# A minibinder against acyl-CoA thioesterase

The target was acyl-CoA thioesterase, or possibly one domain of it.

Target sequence: MKNFSCVFRIGFQDTDSTGRVYFPNYVRWFDMALIEFLRQNNIVFDQVGRLFMDGKTSNNSFVIGEYGCRIEKPSRYDELVEAFVESAEIRNKSVKVMFRLENTEHEVLAKGFITYVYIDTEQGRAEELPEIFRKIFKTLNNSSPKT

Starting binder: GAYIVHVQLFDADNNQVESVLVDTDDPDSVTVPETPFGDTVTARRTSGDGDRPGGEFELEPLDDSPRITRVRATAFPRRR

Here is the predicted structure of the unmutated complex.
Amino acid sequence: MKNFSCVFRIGFQDTDSTGRVYFPNYVRWFDMALIEFLRQNNIVFDQVGRLFMDGKTSNNSFVIGEYGCRIEKPSRYDELVEAFVESAEIRNKSVKVMFRLENTEHEVLAKGFITYVYIDTEQGRAEELPEIFRKIFKTLNNSSPKT
Amino acid sequence: GAYIVHVQLFDADNNQVESVLVDTDDPDSVTVPETPFGDTVTARRTSGDGDRPGGEFELEPLDDSPRITRVRATAFPRRR
Repeated sequence: MKNFSCVFRIGFQDTDSTGRVYFPNYVRWFDMALIEFLRQNNIVFDQVGRLFMDGKTSNNSFVIGEYGCRIEKPSRYDELVEAFVESAEIRNKSVKVMFRLENTEHEVLAKGFITYVYIDTEQGRAEELPEIFRKIFKTLNNSSPKT
Repeated sequence: GAYIVHVQLFDADNNQVESVLVDTDDPDSVTVPETPFGDTVTARRTSGDGDRPGGEFELEPLDDSPRITRVRATAFPRRR
């Protein structure tokens, strides 16, 4: 199976004064791709950031604990980029998700990661990642990386 | 072609079984010539504007019992 991905067109709002992608947008696109992956698995956030899952709103959310990005090639206004959700390292209370960004010629533009920490929004404490998320994130590790 | 269409195909268990970028002149009817199950499937736009990204797509009916049940597709002009 292929990695999940989302395609974005680089707008002027995504560039810096040099005409290249402004560095935070790589991580923003990775996060947007993960959010869409969750949506395809019937998991969404409400307007105050609480997770809706199993047909109901929970008292839980994900917060970002760390992130990183290595830029391999520049990109510019009006180019199309594809953000892949590559794999996940599933931990007790968090998940580290690995990403890559490609152009339409399948050249790697950037690689990165985001660590999502599962929290109780009322107490502000990290909690064990529920089985529903463990199953969903495990599917990322079953994908074939090639064609 | 004038368009790039990102086509994603899913089975009944919501597993993504295919993800491809299709280079085409027709953003409203996009064919994936060979899926991992050996089928050829076509996704056709049911709502939206072919000159804009997004819109809704549906799989054209297959003659046999398809293992692919859902499509997500997004069309982009190569230039704006």

All structures and outcomes described here were predictions, with no binding measurements behind them.

## The binder's tail and the loop facing the target's N-terminus

The first mutant made two substitutions in the starting binder, which served as the baseline: F76→Q and R79→K. F76 had rested against target V7 and L80, while R79 grazed target R9 and D78. The mutant ranked far worse and had no reliable placement on the target. Replacing an aromatic ring with a polar amide probably sacrificed hydrophobic packing, although F76→Q was not tested alone.

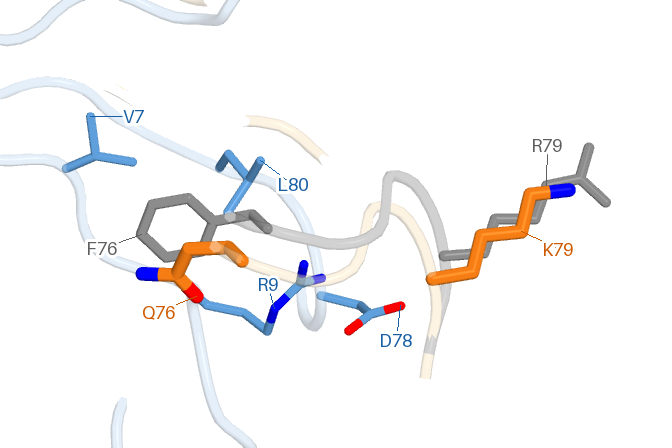
Binder F76→Q and R79→K, with old side chains in gray, new ones in orange, and target V7, R9, D78 and L80 in blue. Dashes in these pictures mark polar contacts in a single prediction; the description keeps to bonds found in a majority of the models.

Binder Q16→R came with L62→A. Q16 had hydrogen-bonded to the backbone of target K2 and N3 and leaned on target F4; L62, in another loop, had no lasting contact. The pair was predicted to diminish binding greatly. No dependable complex emerged, perhaps because arginine brought a positive charge near target K2.

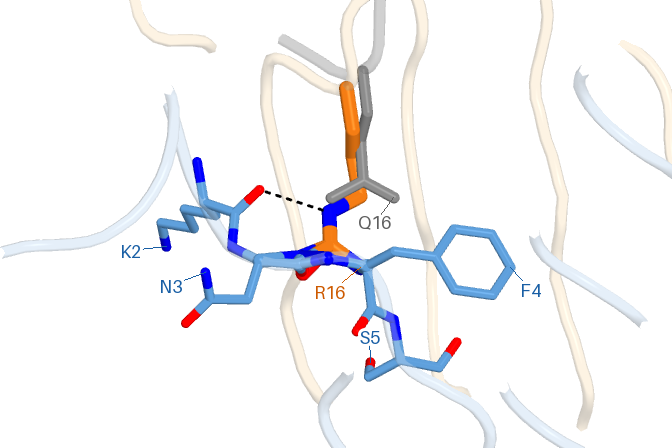
Binder Q16→R beside target K2, N3, F4 and S5.

R80→Y changed the binder's terminal residue, which had formed a salt bridge with target D78 while lying against the like-charged target R9. The ranking hardly moved, and the baseline stood. Tyrosine only brushed target D78, so losing an attraction may have been offset by relieving a repulsion.

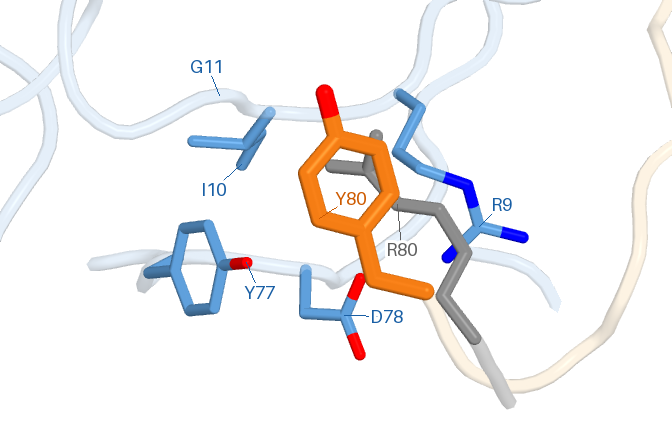
Binder R80→Y near target R9, Y77 and D78.

The next mutant combined V17→F, F76→I and P77→D. Binder V17 had skimmed target M1, F76 had covered target V7 and L80, and the P77 backbone had hydrogen-bonded to target R9. It underperformed in silico, and its position was uncertain. Losing the flat ring or the rigid proline could have unsettled the end of strand 6, but the effects could not be separated.

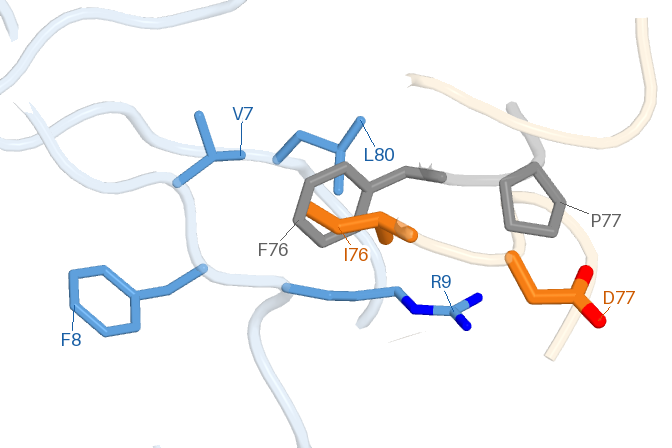
Binder F76→I and P77→D opposite target V7, F8, R9 and L80.

## The binder's sheet and its flanking loops

E18→D and R78→K both preserved charge. Binder E18, on strand 2, had formed a salt bridge with target K2, and R78 had made glancing contact with target R9. Predicted binding was about the same, and neither substitution was kept. Both contacts survived, and binder L21 settled against target E82. The shorter acid apparently sufficed to reach the lysine.

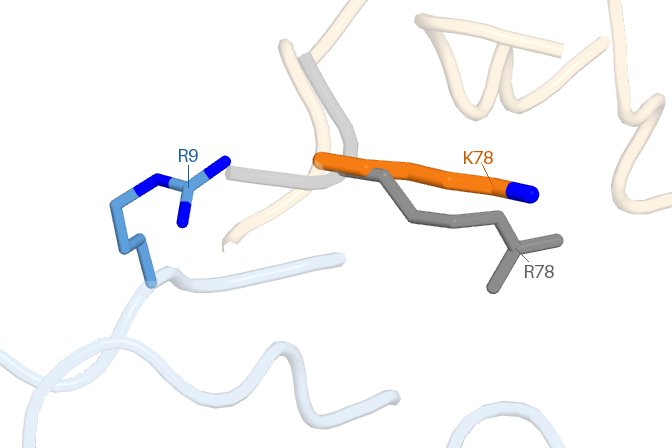
Binder R78→K next to target R9.

E18→Y replaced that same partner of target K2 with a neutral aromatic residue. This mutant was much less likely to bind, by the model, and lacked a trustworthy docked structure. Beside the aspartate result, this suggested that the position needed a negative charge, though tyrosine's bulk may also have mattered.

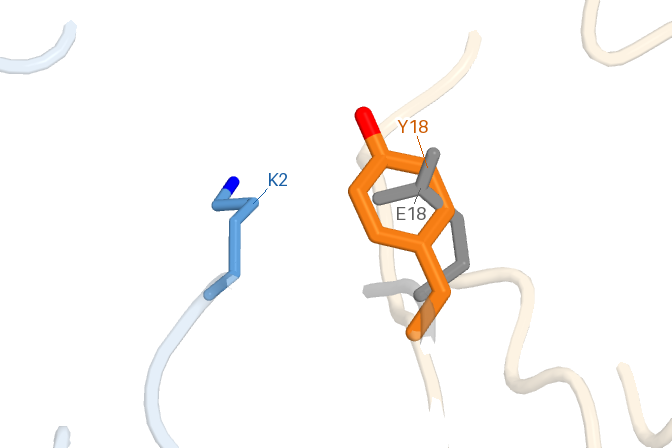
Binder E18→Y facing target K2.

H6→F, N14→E and F76→Y were tried together. Binder H6, on strand 1, had hydrogen-bonded to target S5 and lain against target S5 and V7. N14 had bonded to the backbone of target Q40, and F76 had sat on target V7 and L80. The modelled interaction became far weaker, with no well-defined geometry. Phenylalanine could not supply histidine's hydrogen bond, which was one possible cause among several.

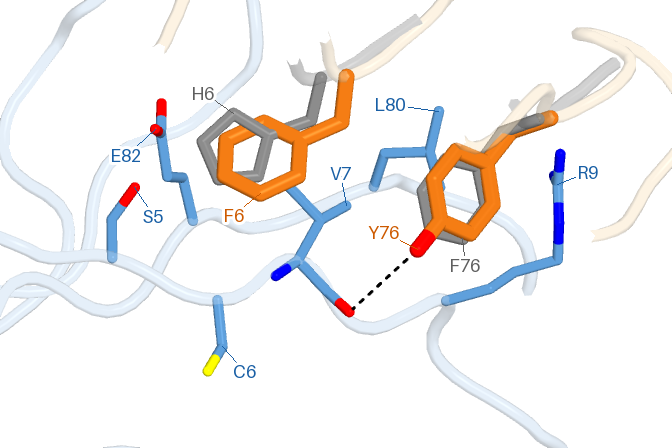
Binder H6→F and F76→Y with target S5, V7, L80 and E82.

S19→E and R78→D added acids at lightly engaged positions. Binder S19 had been just within reach of target K2, N3, S5 and E82, and R78 of target R9. The mutant ranked far worse and could not be placed with confidence. Repulsion between the new glutamate and target E82 was plausible but unproven.

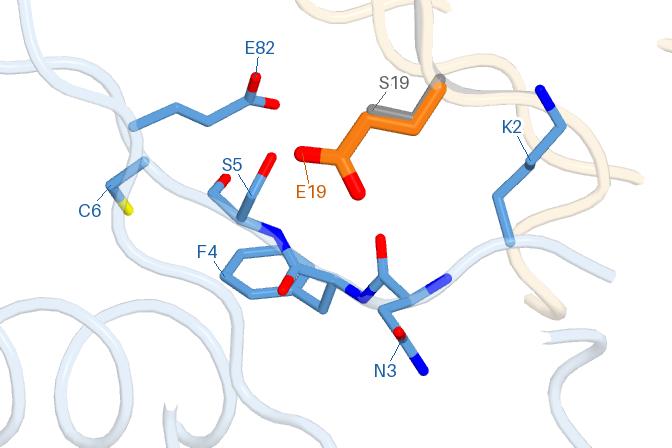
Binder S19→E, laid onto the earlier design's pose, near target K2, N3, S5 and E82.

F76→Y was then paired with R79→E, altering the ring on target V7 and L80 and the arginine bordering target R9 and D78. The pair was predicted to diminish binding, and the binding mode was unresolved. A hydroxyl may have suited the nonpolar patch poorly, or the glutamate may have repelled target D78.

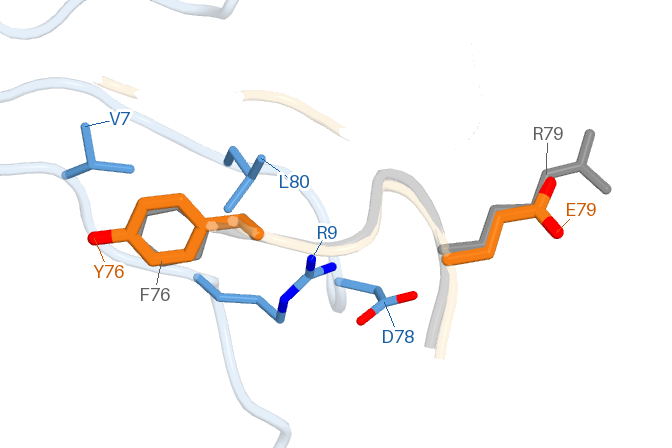
Binder F76→Y and R79→E alongside target V7, R9, D78 and L80.

## Contacts with the target's helix

N14→Q and R72→K were conservative substitutions. Binder N14 had bonded to the backbone of target Q40, and R72, on strand 6, had lain against target E36 in a salt bridge. The mutant ranked worse and gave no convincing complex. Altered side-chain reach could have disturbed either contact.

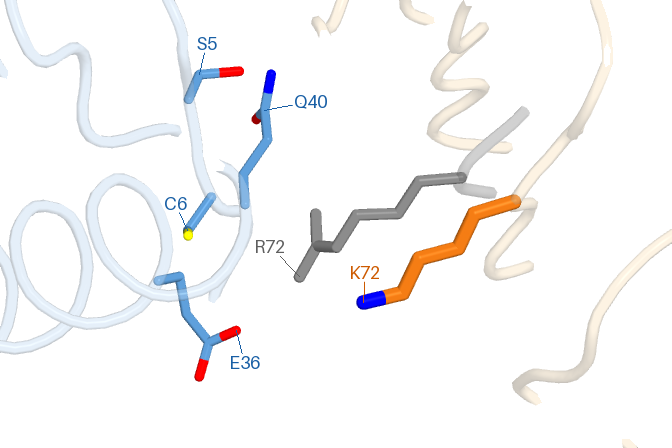
Binder R72→K near target S5, C6, E36 and Q40.

Another mutant carried Q8→I, E18→H and R72→I. Binder Q8 had hydrogen-bonded to the backbone of target S5, while E18 and R72 had paired with target K2 and E36, respectively. It underperformed severely in silico, with no settled orientation. Removing these polar partners together was the likely cost, although no single substitution could be blamed.

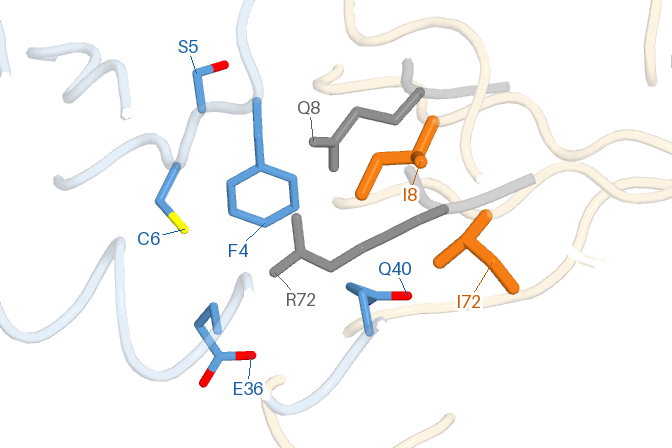
Binder R72→I and Q8→I with target F4, S5, E36 and Q40.

## Along the target's N-terminal segment

Q16→R was tested alone, still on the starting baseline, replacing the glutamine that met target K2, N3 and F4. The modelled interaction weakened sharply, and no reliable arrangement was found. Arginine was therefore damaging even without L62→A, presumably through its length or its charge near target K2.

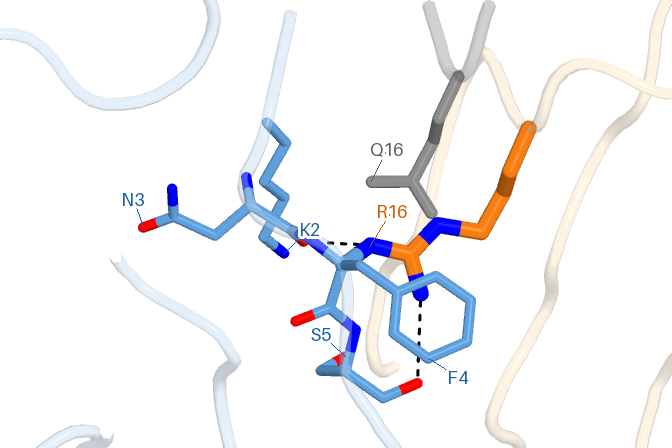
Binder Q16→R against target K2, N3, F4 and S5.

T74→Q lengthened a residue on binder strand 6 that had no persistent target contact. The mutant was more likely to bind, by the model, and became the baseline. Q74 had no persistent contact either. Binder L21 gained packing against target E82, but that had also happened with E18→D and R78→K without benefit, so the contacts did not explain the gain.

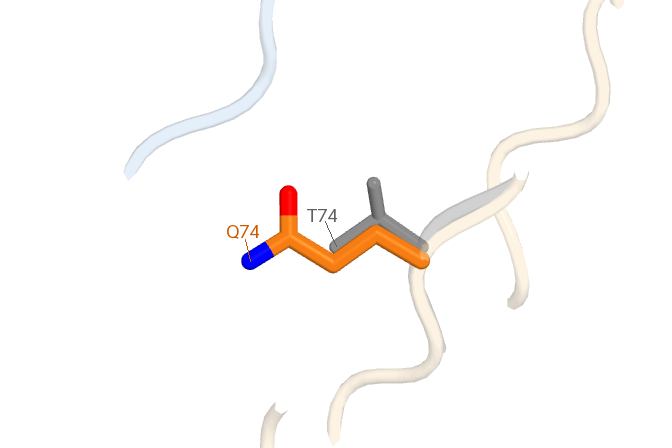
Binder T74→Q, with no target residue close enough to be drawn.

Q16→T and R79→K were made on this baseline. Binder Q16 had bonded to the backbone of target K2 and N3 and touched target F4; R79 had skirted target R9 and D78. The pair was predicted to boost binding, and both were carried forward. T16 nestled against target K2 and N3 and made a backbone-to-backbone hydrogen bond with target K2, while K79 remained peripheral. Binder I4, H6 and Q8 gained contacts with target T104, E82 and F4, respectively, as binder N14 lost target Q40 and L21 lost target E82. A compact residue at position 16 may have let the backbones pair, although a contribution from K79 could not be excluded.

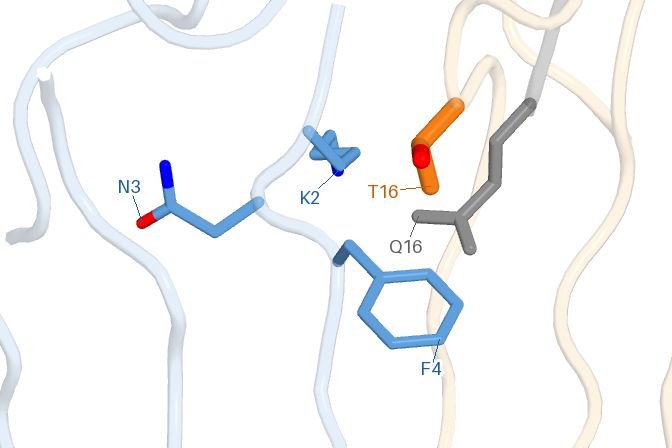
Binder Q16→T beside target K2, N3 and F4.

V17→Y enlarged the neighbouring binder residue, which by then rested on target M1. The mutant ranked worse and was dropped. Tyrosine still met target M1, and binder L21 regained target E82, but binder I4 left target T104 and the E18 salt bridge to target K2 disappeared. The larger ring may have shifted strand 2 at the expense of that charge pair.

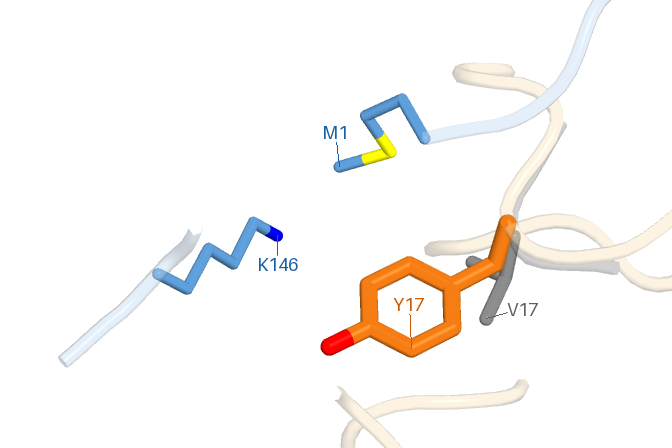
Binder V17→Y with target M1 and K146.

## Between the target's strand and helix

H6→N, E56→W and R72→M were introduced together. In the baseline, binder H6 had hydrogen-bonded to target S5 and E82 and lain against target S5 and V7, while E56, on strand 5, had no regular partner. R72 had touched target F4, E36 and Q40, with a salt bridge to target E36 and a hydrogen bond to the backbone of target S5. The mutant outperformed the baseline in silico, and all three substitutions were retained.

W56 lay against target F4 and C6 and hydrogen-bonded to target E36, whereas M72 only grazed target Q40. N6 bonded to both backbone and side chain of target S5 and still touched target V7. Binder Q8, F10 and S19 gained contacts with target S5, Q40 and N3, respectively, while binder I4 lost target T104 and T16 lost target N3. Tryptophan plausibly took over the region that arginine vacated, offering a broad nonpolar face and a hydrogen-bond donor, but no mutant isolated its effect.

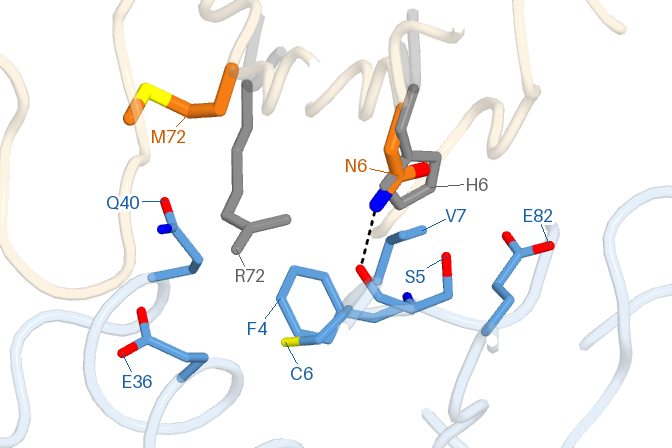
Binder H6→N and R72→M among target F4, S5, V7, E36, Q40 and E82.

## The whole interface

The best design carried H6→N, Q16→T, E56→W, R72→M, T74→Q and R79→K. It ranked far better than the start, and its interface was confidently predicted.

Final binder: GAYIVNVQLFDADNNTVESVLVDTDDPDSVTVPETPFGDTVTARRTSGDGDRPGGWFELEPLDDSPRITRVMAQAFPRKR

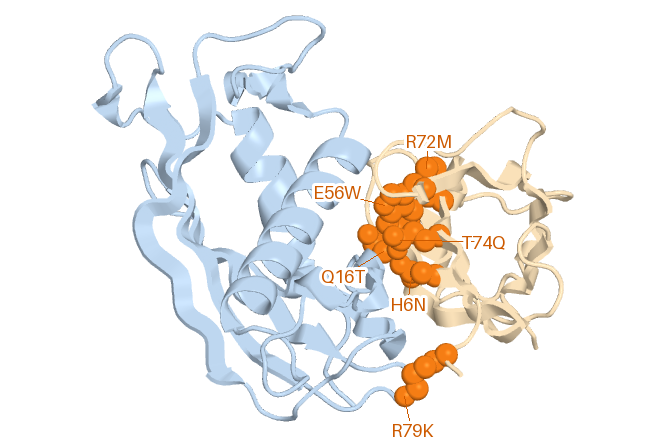
The final complex, with the target in pale blue, the binder in pale orange and the side chains that differ from the start as orange spheres.

The predictions favored a binder that followed the target's N-terminal segment with hydrogen bonds and flanked them with nonpolar packing. Neutral polar residues carried the bonds: binder N6, Q8 and S19 engaged target S5, compact T16 paired with the backbone of target K2, and Q74 ultimately reached the backbone of target V7. For packing, the favored design placed F76 on target V7 and L80, I4 on target L80, and F10 and W56 on target F4, with W56 accompanied by M72. An acid at binder position 18, opposite target K2, was also preferred.

The clearest choices to avoid, by the model, were arginine at binder position 16 and tyrosine at 17 or 18. Every mutant that replaced F76 or added an acid at binder positions 77 to 79 also ranked lower, though each carried other substitutions. The tail otherwise tolerated lysine at 78 or 79 and tyrosine at 80.